# Recognition of a PTS sugar transporter IIA subunit by a helical minibinder

The target is subunit IIA of a PTS sugar transporter from Acetobacteraceae, or possibly one domain of it. Its binding site combines helices, strands and loops, with nonpolar side chains lying among several basic ones.

Target sequence: METTDLFPTGNALGDLEARNKTELLHALSAEAARRLGLPETEVFEALRSREALGSTGLGKGIALPHARLPGEHQPVALLARLRRPIDFEAKDDEAVDLVLAVLWPDEEAEGFLPALSGVCRALRDPQVPRRMRRAETPEAALTVLREALSQGGGPVPDPA

Starting binder, 64 residues: MSKKEREQKLEAVFFKNMAKAFAEPDGNYEKVKEFILKDYKENSNEFTEEEIEEGLDSFLKYFQ

Here is the predicted structure of the unmutated complex.
């Protein structure tokens, strides 16, 4: 599965209010459960169990909550922009306002780490999160991310 | 520890190292690679060689 296929429908959860990490995880779980046809409590427990092993705050105001879920289904990635930044226990102590959740099928576990790597790579370019935050709509923000993901690729040939 | 619990721990170690790489704005690849290899070696008795290799391969793609 290619990283750009992670967001085939490009679903932005929206610009939303969440007062803390738990409220955010609940909102992400509700939307992911709807898309996956899984119980919301199962999705929430997966995200919460992963978070208990250490914060999924990436830094620089970005969080990447993630978990694997049972069954054969497409990965679901959800973009949320928080109107008010929340504490995510990130190592740089920066409150999080940009959230990208990734839920992955257990049946394709081999692709999970490469997918997370690709997302982190796209977000490393500071223009990417800057453009995502400034986008007029959540859908436009997701388009910025998808473009950045599609520019990830194999080695660049040396000029000969 | 169950297989699922081991995989979740590996994923958490992977993300911790990705976050450290993310915090290095100049992308000093060799220094970050050394740090990641050290962290994986310190945790090698919790993971199989295949799990460690997959994590390292995925991490190296981060810099490509």
């Amino acid at each position: 599965m290619e990283t750009t296929d992670l967001f085939p429908t490009g679903n932005a959860l929206g610009d939303l209010e969440a007062r803390n990490k738990t409220e955010l995880l609940h909102a992400l779980s509700a939307e992911a459960a709807r898309r996956l046809g899984l119980p919301e409590t199962e999705v929430f427990e997966a995200l919460r169990s992963r978070e208990a092993l250490g914060s999924t705050g990436l830094g620089k105001g970005i969080a990447l909550p993630h978990a694997r879920l049972p069954g054969e289904h497409q990965p679901v990635a959800l973009l949320a922009r928080l109107r008010r930044p929340i504490d995510f226990e990130a190592k740089d102590d920066e409150a999080v306002d940009l959230v990208l959740a990734v839920l992955w099928p257990d049946e394709e576990a081999e692709g999970f780490l490469p997918a997370l790597s690709g997302v982190c790579r796209a977000l490393r370019d500071p223009q990417v999160p800057r453009r995502m935050r400034r986008a007029e709509t959540p859908e436009a923000a997701l388009t910025v991310l998808r473009e950045a993901l599609s520019q990830g690729g194999g080695p660049v040939p040396d000029p000969a | 520890m169950s297989k699922k619990e081991r995989e979740q721990k590996l994923e958490a170690v992977f993300f911790k190292n990705m976050a450290k790489a993310f915090a290095e704005p100049d992308g000093n690849y060799e220094k970050v690679k050394e740090f990641i290899l050290k962290d994986y070696k310190e945790n090698s008795n919790e993971f199989t060689e295949e799990e460690i290799e997959e994590g390292l391969d995925s991490f190296l793609k981060y810099f490509q």

All structures and shifts in binding described here are computed, not measured.

At the outset the binder engages mainly through helix 1. Its E7 and E11 form salt bridges with target R68, its F15 lies against target T56, L58, L64 and H66, and its F22 sits between the target's L58–K60 loop and L123 and R124. Each variant is made from the best design so far, the incumbent, and its changes carry forward only if it takes the incumbent's place.

## The contact faces of helices 1 and 3

The model output for L10→F + F14→L + F15→M is essentially unaltered binding. On helix 1, position 10 has no lasting contact either way, and L14 meets target L113 as F14 does. Binder M15 keeps target H66 but trades T56, L58 and L64 for L116. New contacts from binder F63 to target S117 and C120 may compensate. The starting design remains the incumbent.

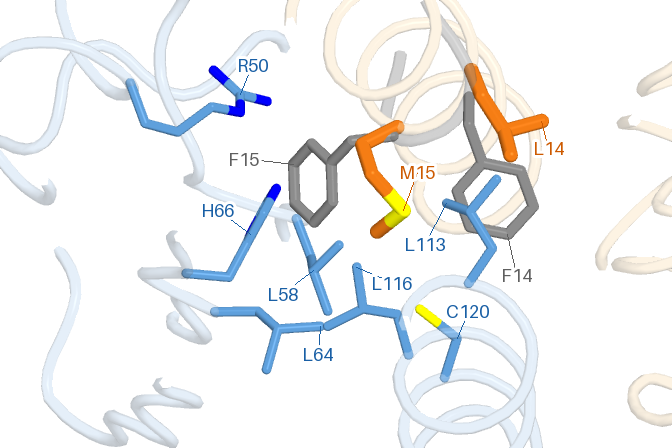
F15→M and F14→L, with old side chains gray, new ones orange, and target residues including L58, H66, L113 and L116 blue. In every panel, a dashed line is a polar contact in that particular model; only those that persist from model to model count as bonds in the text.

According to the structural model, K4→Y + Y62→P increases binding. Near the start of helix 1, Y4 rests on target R68 and hydrogen-bonds to its backbone, where lysine has no steady partner. In helix 3, a tyrosine that only grazes the target gives way to a compact proline seated on target P114, S117 and G118. Binder Q8 also gains target R50 and L53. Either change could account for the gain, and both enter the new incumbent.

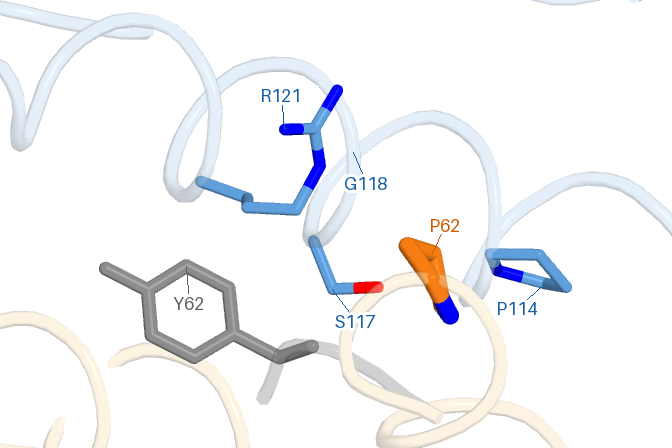
Y62→P beside target P114, S117, G118 and R121, with the old binder overlaid on the new pose.

Here is what K9→F + E11→Q is predicted to do: it lowers affinity. Binder F9 makes less contact with target L53 than lysine does. Binder Q11 still lies on target F112 and L113, but a neutral amide cannot keep the salt bridge to R68, and binder Y4 loses that arginine too. A weaker hold on R68 is the likely cost.

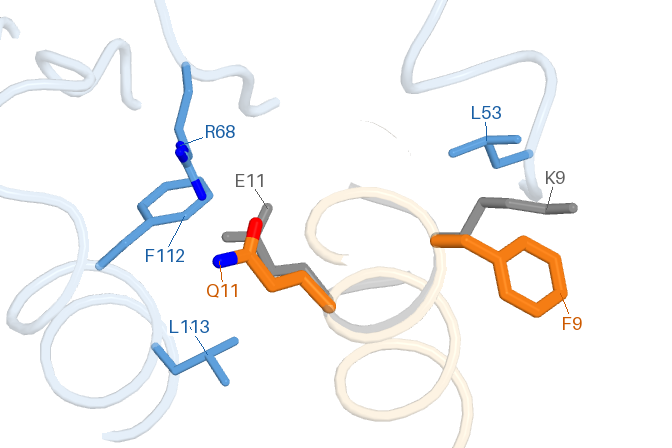
E11→Q and K9→F with target L53, R68, F112 and L113.

For K16→Q + F63→Y, the computed binding verdict is neutral. Binder position 16 has no stable contact before or after. At the end of helix 3, Y63 retains target S117 and R121 while giving up R124, so a similar ring appears acceptable. Neither change is kept.

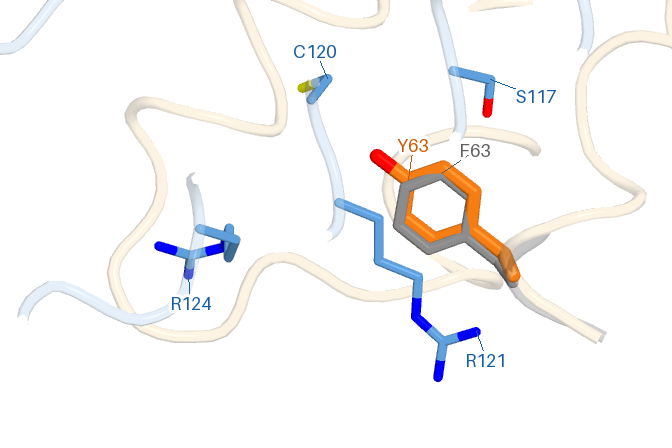
F63→Y with target S117, C120, R121 and R124.

## The aromatic center and its flanks

Modelling F15→L + S58→P gives greatly impaired binding. Binder L15 touches target H66 and L116 but leaves T56, G57, L58 and L64, and binder F22 loses its backbone hydrogen bond to target K60. The tolerated M15 has the same partners as L15, so these alone do not explain the drop. Binder P58 still meets target P114, though proline here may strain helix 3.

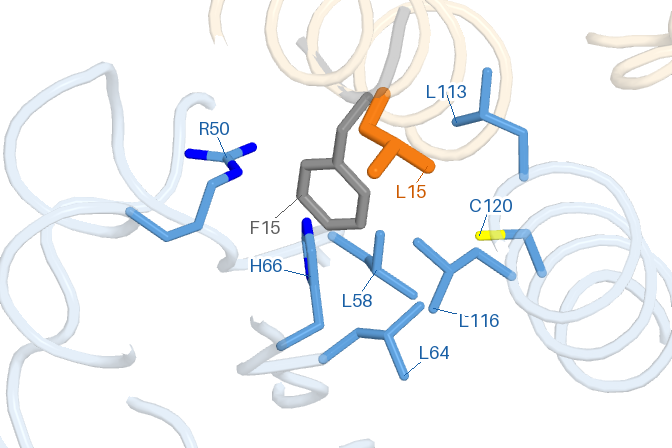
F15→L among target residues including L58, L64, H66 and L116.

In the structural model, F22→M + F59→M decreases binding. The binder's F22 ring spans target L58, G59, K60, I62, L123 and R124, whereas M22 has only C120 and a backbone hydrogen bond to R124. In helix 3, M59 keeps target L113 but loses S117. Flexible methionines seem to cover these surfaces less well than broad rings.

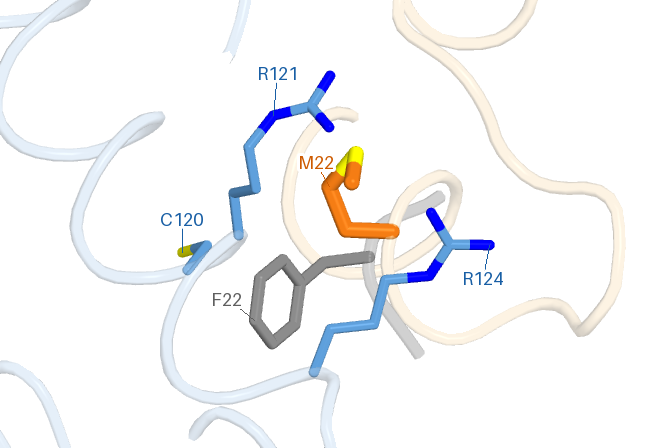
F22→M near target C120, R121 and R124, with the old binder overlaid on the new pose.

The expected effect of Y4→S + E11→L + A12→I is much lower affinity. Binder S4 makes no lasting contact, and L11 preserves packing on target F112 and L113 without the salt bridge, so both positions let go of target R68. Binder I12 adds target R50 to L53, but the pose shifts. The extra nonpolar contact apparently cannot replace the lost polar ones.

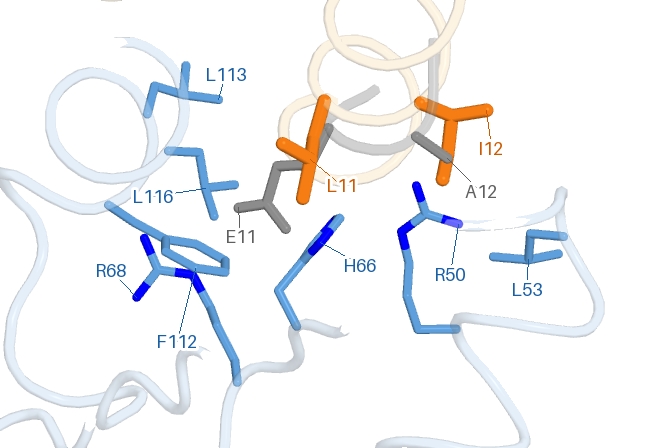
E11→L and A12→I with target residues including R50, L53, R68, F112 and L113.

Looking at Q8→D + M18→I + F63→E, the predicted verdict is strongly unfavorable. Binder D8 leaves target R50 and L53 to pair with R68, while binder E11 switches from R68 to R50 in a displaced pose. Binder I18 keeps target C120, but E63 only brushes target R121. Although arginines are nearby, the added acids seem to rearrange existing pairs and sacrifice packing.

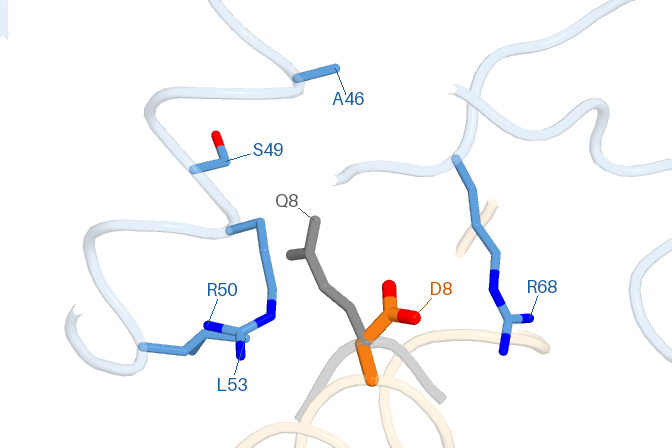
Q8→D with target A46, S49, R50, L53 and R68.

For E7→W + A19→L + F59→W, the model returns severely impaired binding. Binder W7 forfeits the salt bridge to target R68. Binder L19 still meets target L58, and W59 keeps target L113 but not S117. The binder shifts, gaining backbone hydrogen bonds to target R124. All three side chains are larger, so crowding may compound the loss of charge.

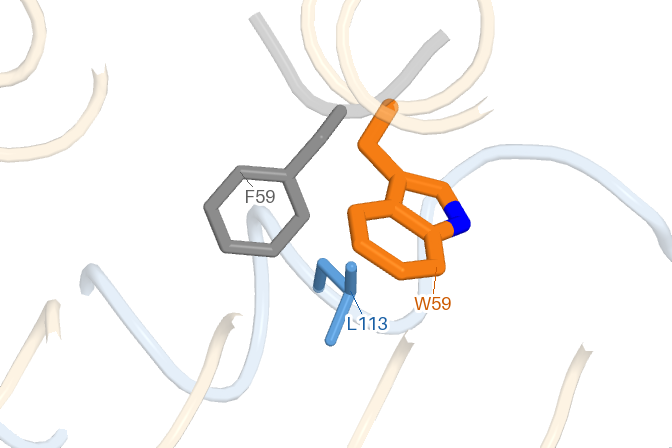
F59→W beside target L113, with the old binder overlaid on the new pose.

## The middle of helix 1 against target L53

According to the model, E11→V + A12→W sharply decreases binding. Binder W12 lies against target R50 and L53 and hydrogen-bonds to the L53 backbone, while binder Q8 loses L53. Binder V11 retains target F112 and L113 but cannot pair with R68. The missing salt bridge plausibly outweighs whatever the indole adds.

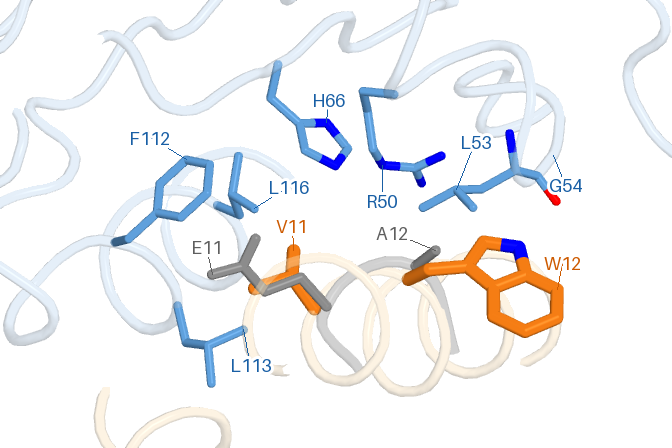
E11→V and A12→W with target residues including R50, L53, F112 and L113.

Here is the computed effect of A12→R + F15→I: it lowers affinity greatly. Binder R12 finds no steady partner where alanine touches target L53. The branched I15 reaches target H66 and L116 but not the T56–L58 loop. The pose moves, and binder Y4 and E7 lose their bonds to target R68, suggesting that a poor fit in mid-helix can spread to its end.

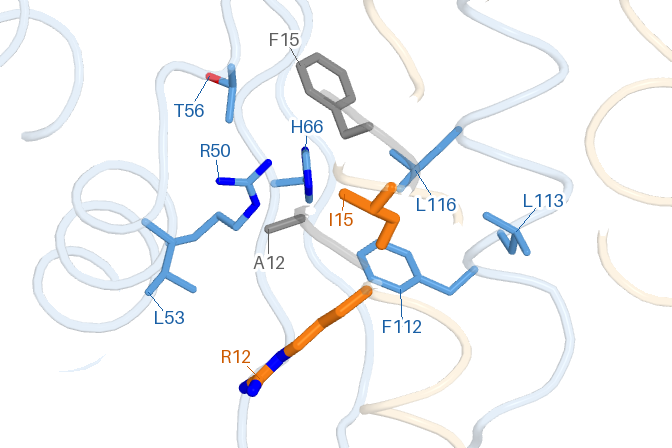
F15→I and A12→R with target residues including R50, L53, T56, H66 and L116.

On E11→Q + A12→L + F63→L, the modelled verdict is very unfavorable. Binder L12 keeps target L53, but Q11 and Y4 both release target R68. In the altered pose, binder L63 leaves target S117, R121 and R124 for T3, P114 and A115. Disturbing both helices at once probably accounts for the size of the loss.

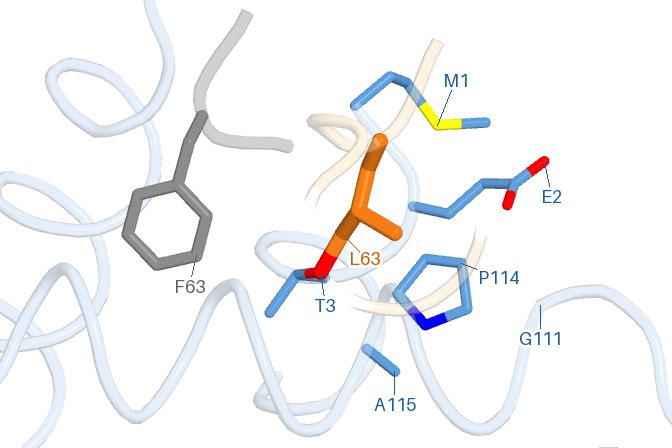
F63→L near target residues including T3, P114 and A115, with the old binder overlaid on the new pose.

## Between the target's L58 loop and its C120 helix

The model output for Q8→L + F22→W is impaired binding. Binder W22 keeps the phenylalanine's packing partners and adds target C120, hydrogen-bonding to its backbone, although the bond to target K60 disappears. Binder L8 loses target R50 and only skims L53, and binder F15 loses target G57. Since the indole appears to be accommodated, the cost may lie partly at position 8.

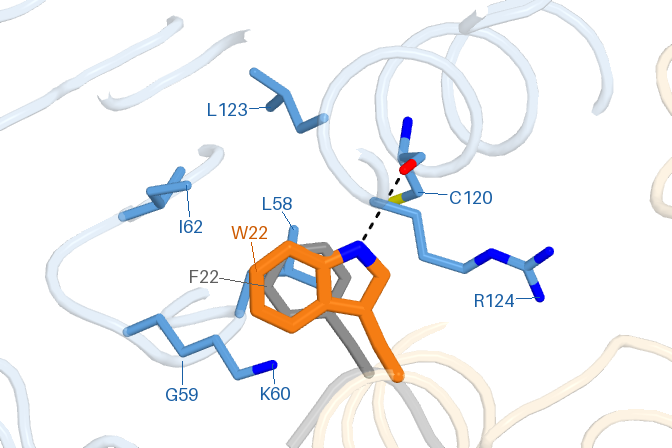
F22→W with target L58, G59, K60, I62, C120, L123 and R124.

By the model's account, F15→R + F59→Y decreases binding drastically. No reliable pose emerges, so new contacts cannot be assigned. One plausible cause is that binder R15 would bring a charge against target L58 and L64, where the incumbent has a nonpolar ring. A contribution from the added hydroxyl at binder position 59 cannot be excluded.

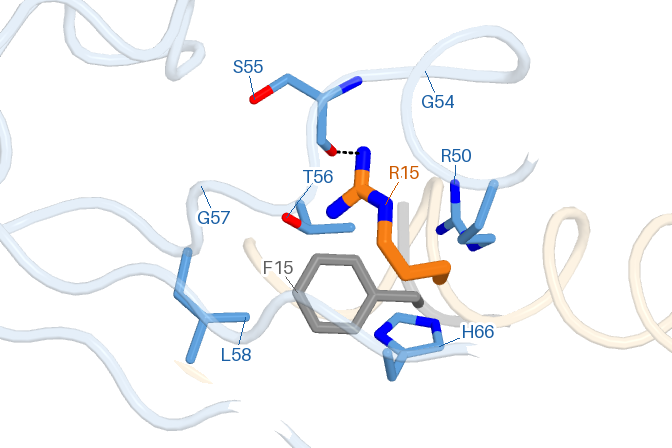
F15→R with target residues including R50, T56, G57, L58 and H66.

What Y4→Q + F63→W is expected to do is keep affinity about unchanged. Binder Q4 gives up target R68 and scarcely reaches D106. Binder W63, however, hydrogen-bonds to target S117 and spreads across C120, R121 and R124. A gain on helix 3 may offset a loss on helix 1, and the incumbent stays.

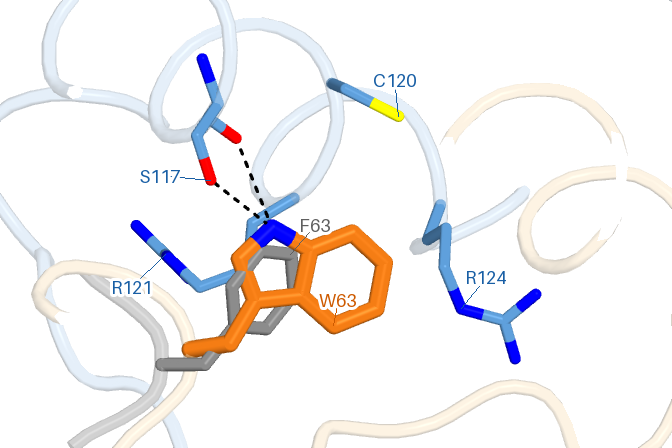
F63→W with target S117, C120, R121 and R124.

## The rim at target K91, P114 and R68

Looking at A23→I + S44→A + S58→L, the predicted verdict is favorable. Where binder A23 hardly reaches target D92, I23 fits against the loop residues G59, K91 and D92, and binder K16 now meets K91 too. Binder L58 offers target P114 a more nonpolar partner than serine, while position 44, in a binder loop, has no steady contact. Broader packing at the rim is the likely benefit. All three changes pass into the new incumbent.

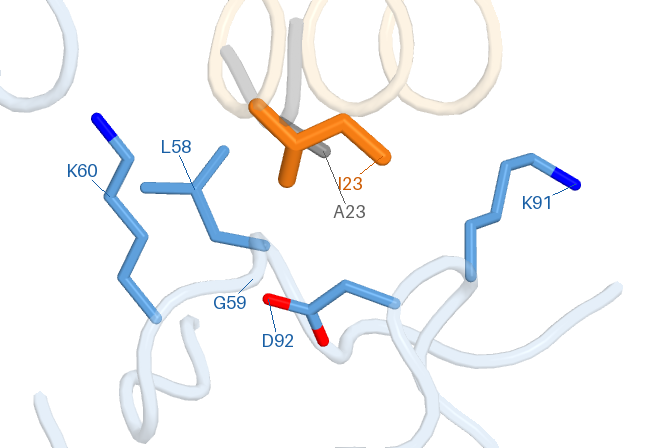
A23→I with target L58, G59, K60, K91 and D92.

Modelling E11→A + K16→R + L58→F yields impaired binding. Binder A11 loses the salt bridge to target R68 and most of the packing on F112 and L113, and binder Y4 loses its hydrogen bond. Binder R16 and F58 make only glancing contact with target K91 and P114, respectively. All three sites loosen, so each may contribute.

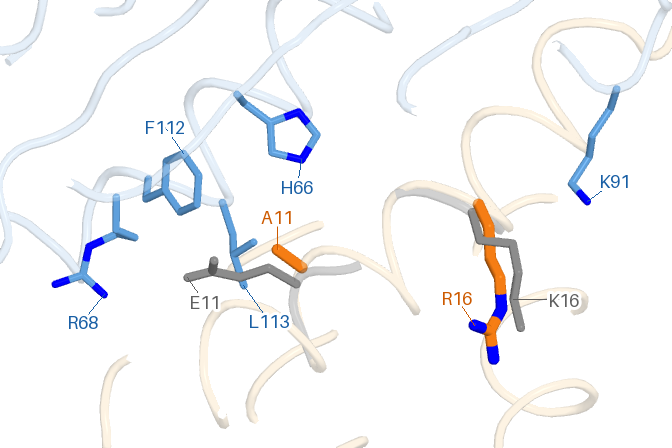
E11→A and K16→R with target H66, R68, K91, F112 and L113.

According to the structural model, Q8→L + M18→L + A19→S decreases binding. Binder S19 adds hydrogen bonds to the backbone of target G57 and L58, but binder L18 loses target S117. Binder L8 again fails to reproduce glutamine's packing on target R50 and L53, and the hydrogen bond from binder Y4 to target R68 goes. These losses apparently exceed any gain from serine.

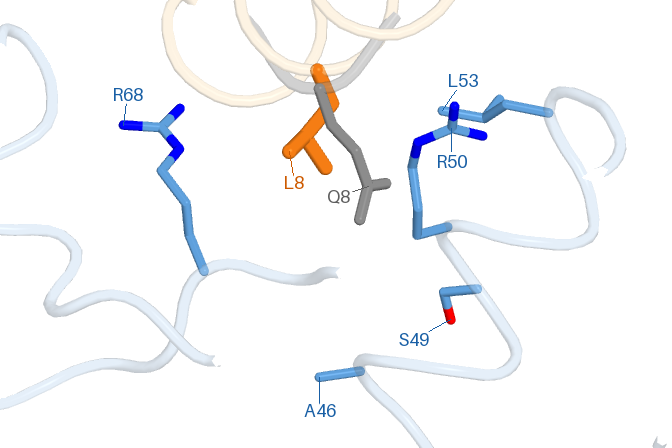
Q8→L with target A46, S49, R50, L53 and R68.

Here is what E11→Q + P62→Y does in the prediction: it lowers affinity steeply. The restored binder Y62 lies on target L113 and P114, with backbone hydrogen bonds to S117 and R121, but lacks proline's contact with G118. Binder Q11 and Y4 once more release target R68. That recurring loss probably matters, though the tyrosine may share responsibility.

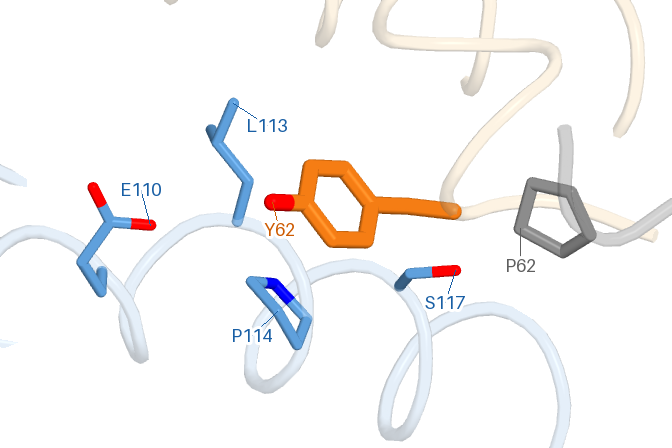
P62→Y with target E110, L113, P114 and S117, the old binder overlaid on the new pose.

## The interface as a whole

The best design overall carries K4→Y + A23→I + S44→A + S58→L + Y62→P. It is predicted to bind far better than the starting binder, and its interface is modelled with confidence.

Final sequence: MSKYEREQKLEAVFFKNMAKAFIEPDGNYEKVKEFILKDYKENANEFTEEEIEEGLDLFLKPFQ

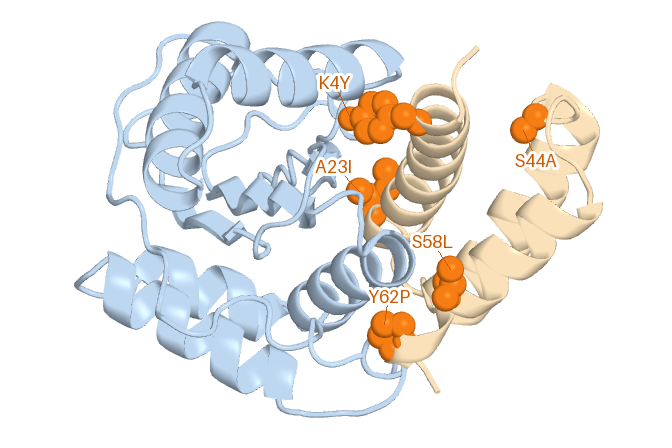
The final complex, with the target pale blue, the binder pale orange, and side chains that differ from the start as orange spheres.

Because every variant combines changes, the preferences at single positions are inferences. The predictions most consistently favor a cluster around target R68, made of the binder's acidic E7 and E11 and aromatic Y4. Every variant that replaces E11 fares worse, even when its nonpolar contacts survive. Further along helix 1, they favor phenylalanines at 15 and 22 against the target's L58 loop, with methionine tolerated at 15 in one combination, along with glutamine at 8 and isoleucine at 23. Alanine is the safest choice at 12 and 19, although larger residues are tested only alongside other suspect changes.

On helix 3, the predictions favor binder L58, F59 and P62 as a nonpolar face against target L113–G118, and an aromatic residue at 63. They argue against neutralizing the acids that face target R68, adding acids at binder positions 8 and 63, placing a charged or branched aliphatic side chain at 15, or putting proline at 58. What they reward is added packing at the edges that leaves the central rings and salt bridges in place.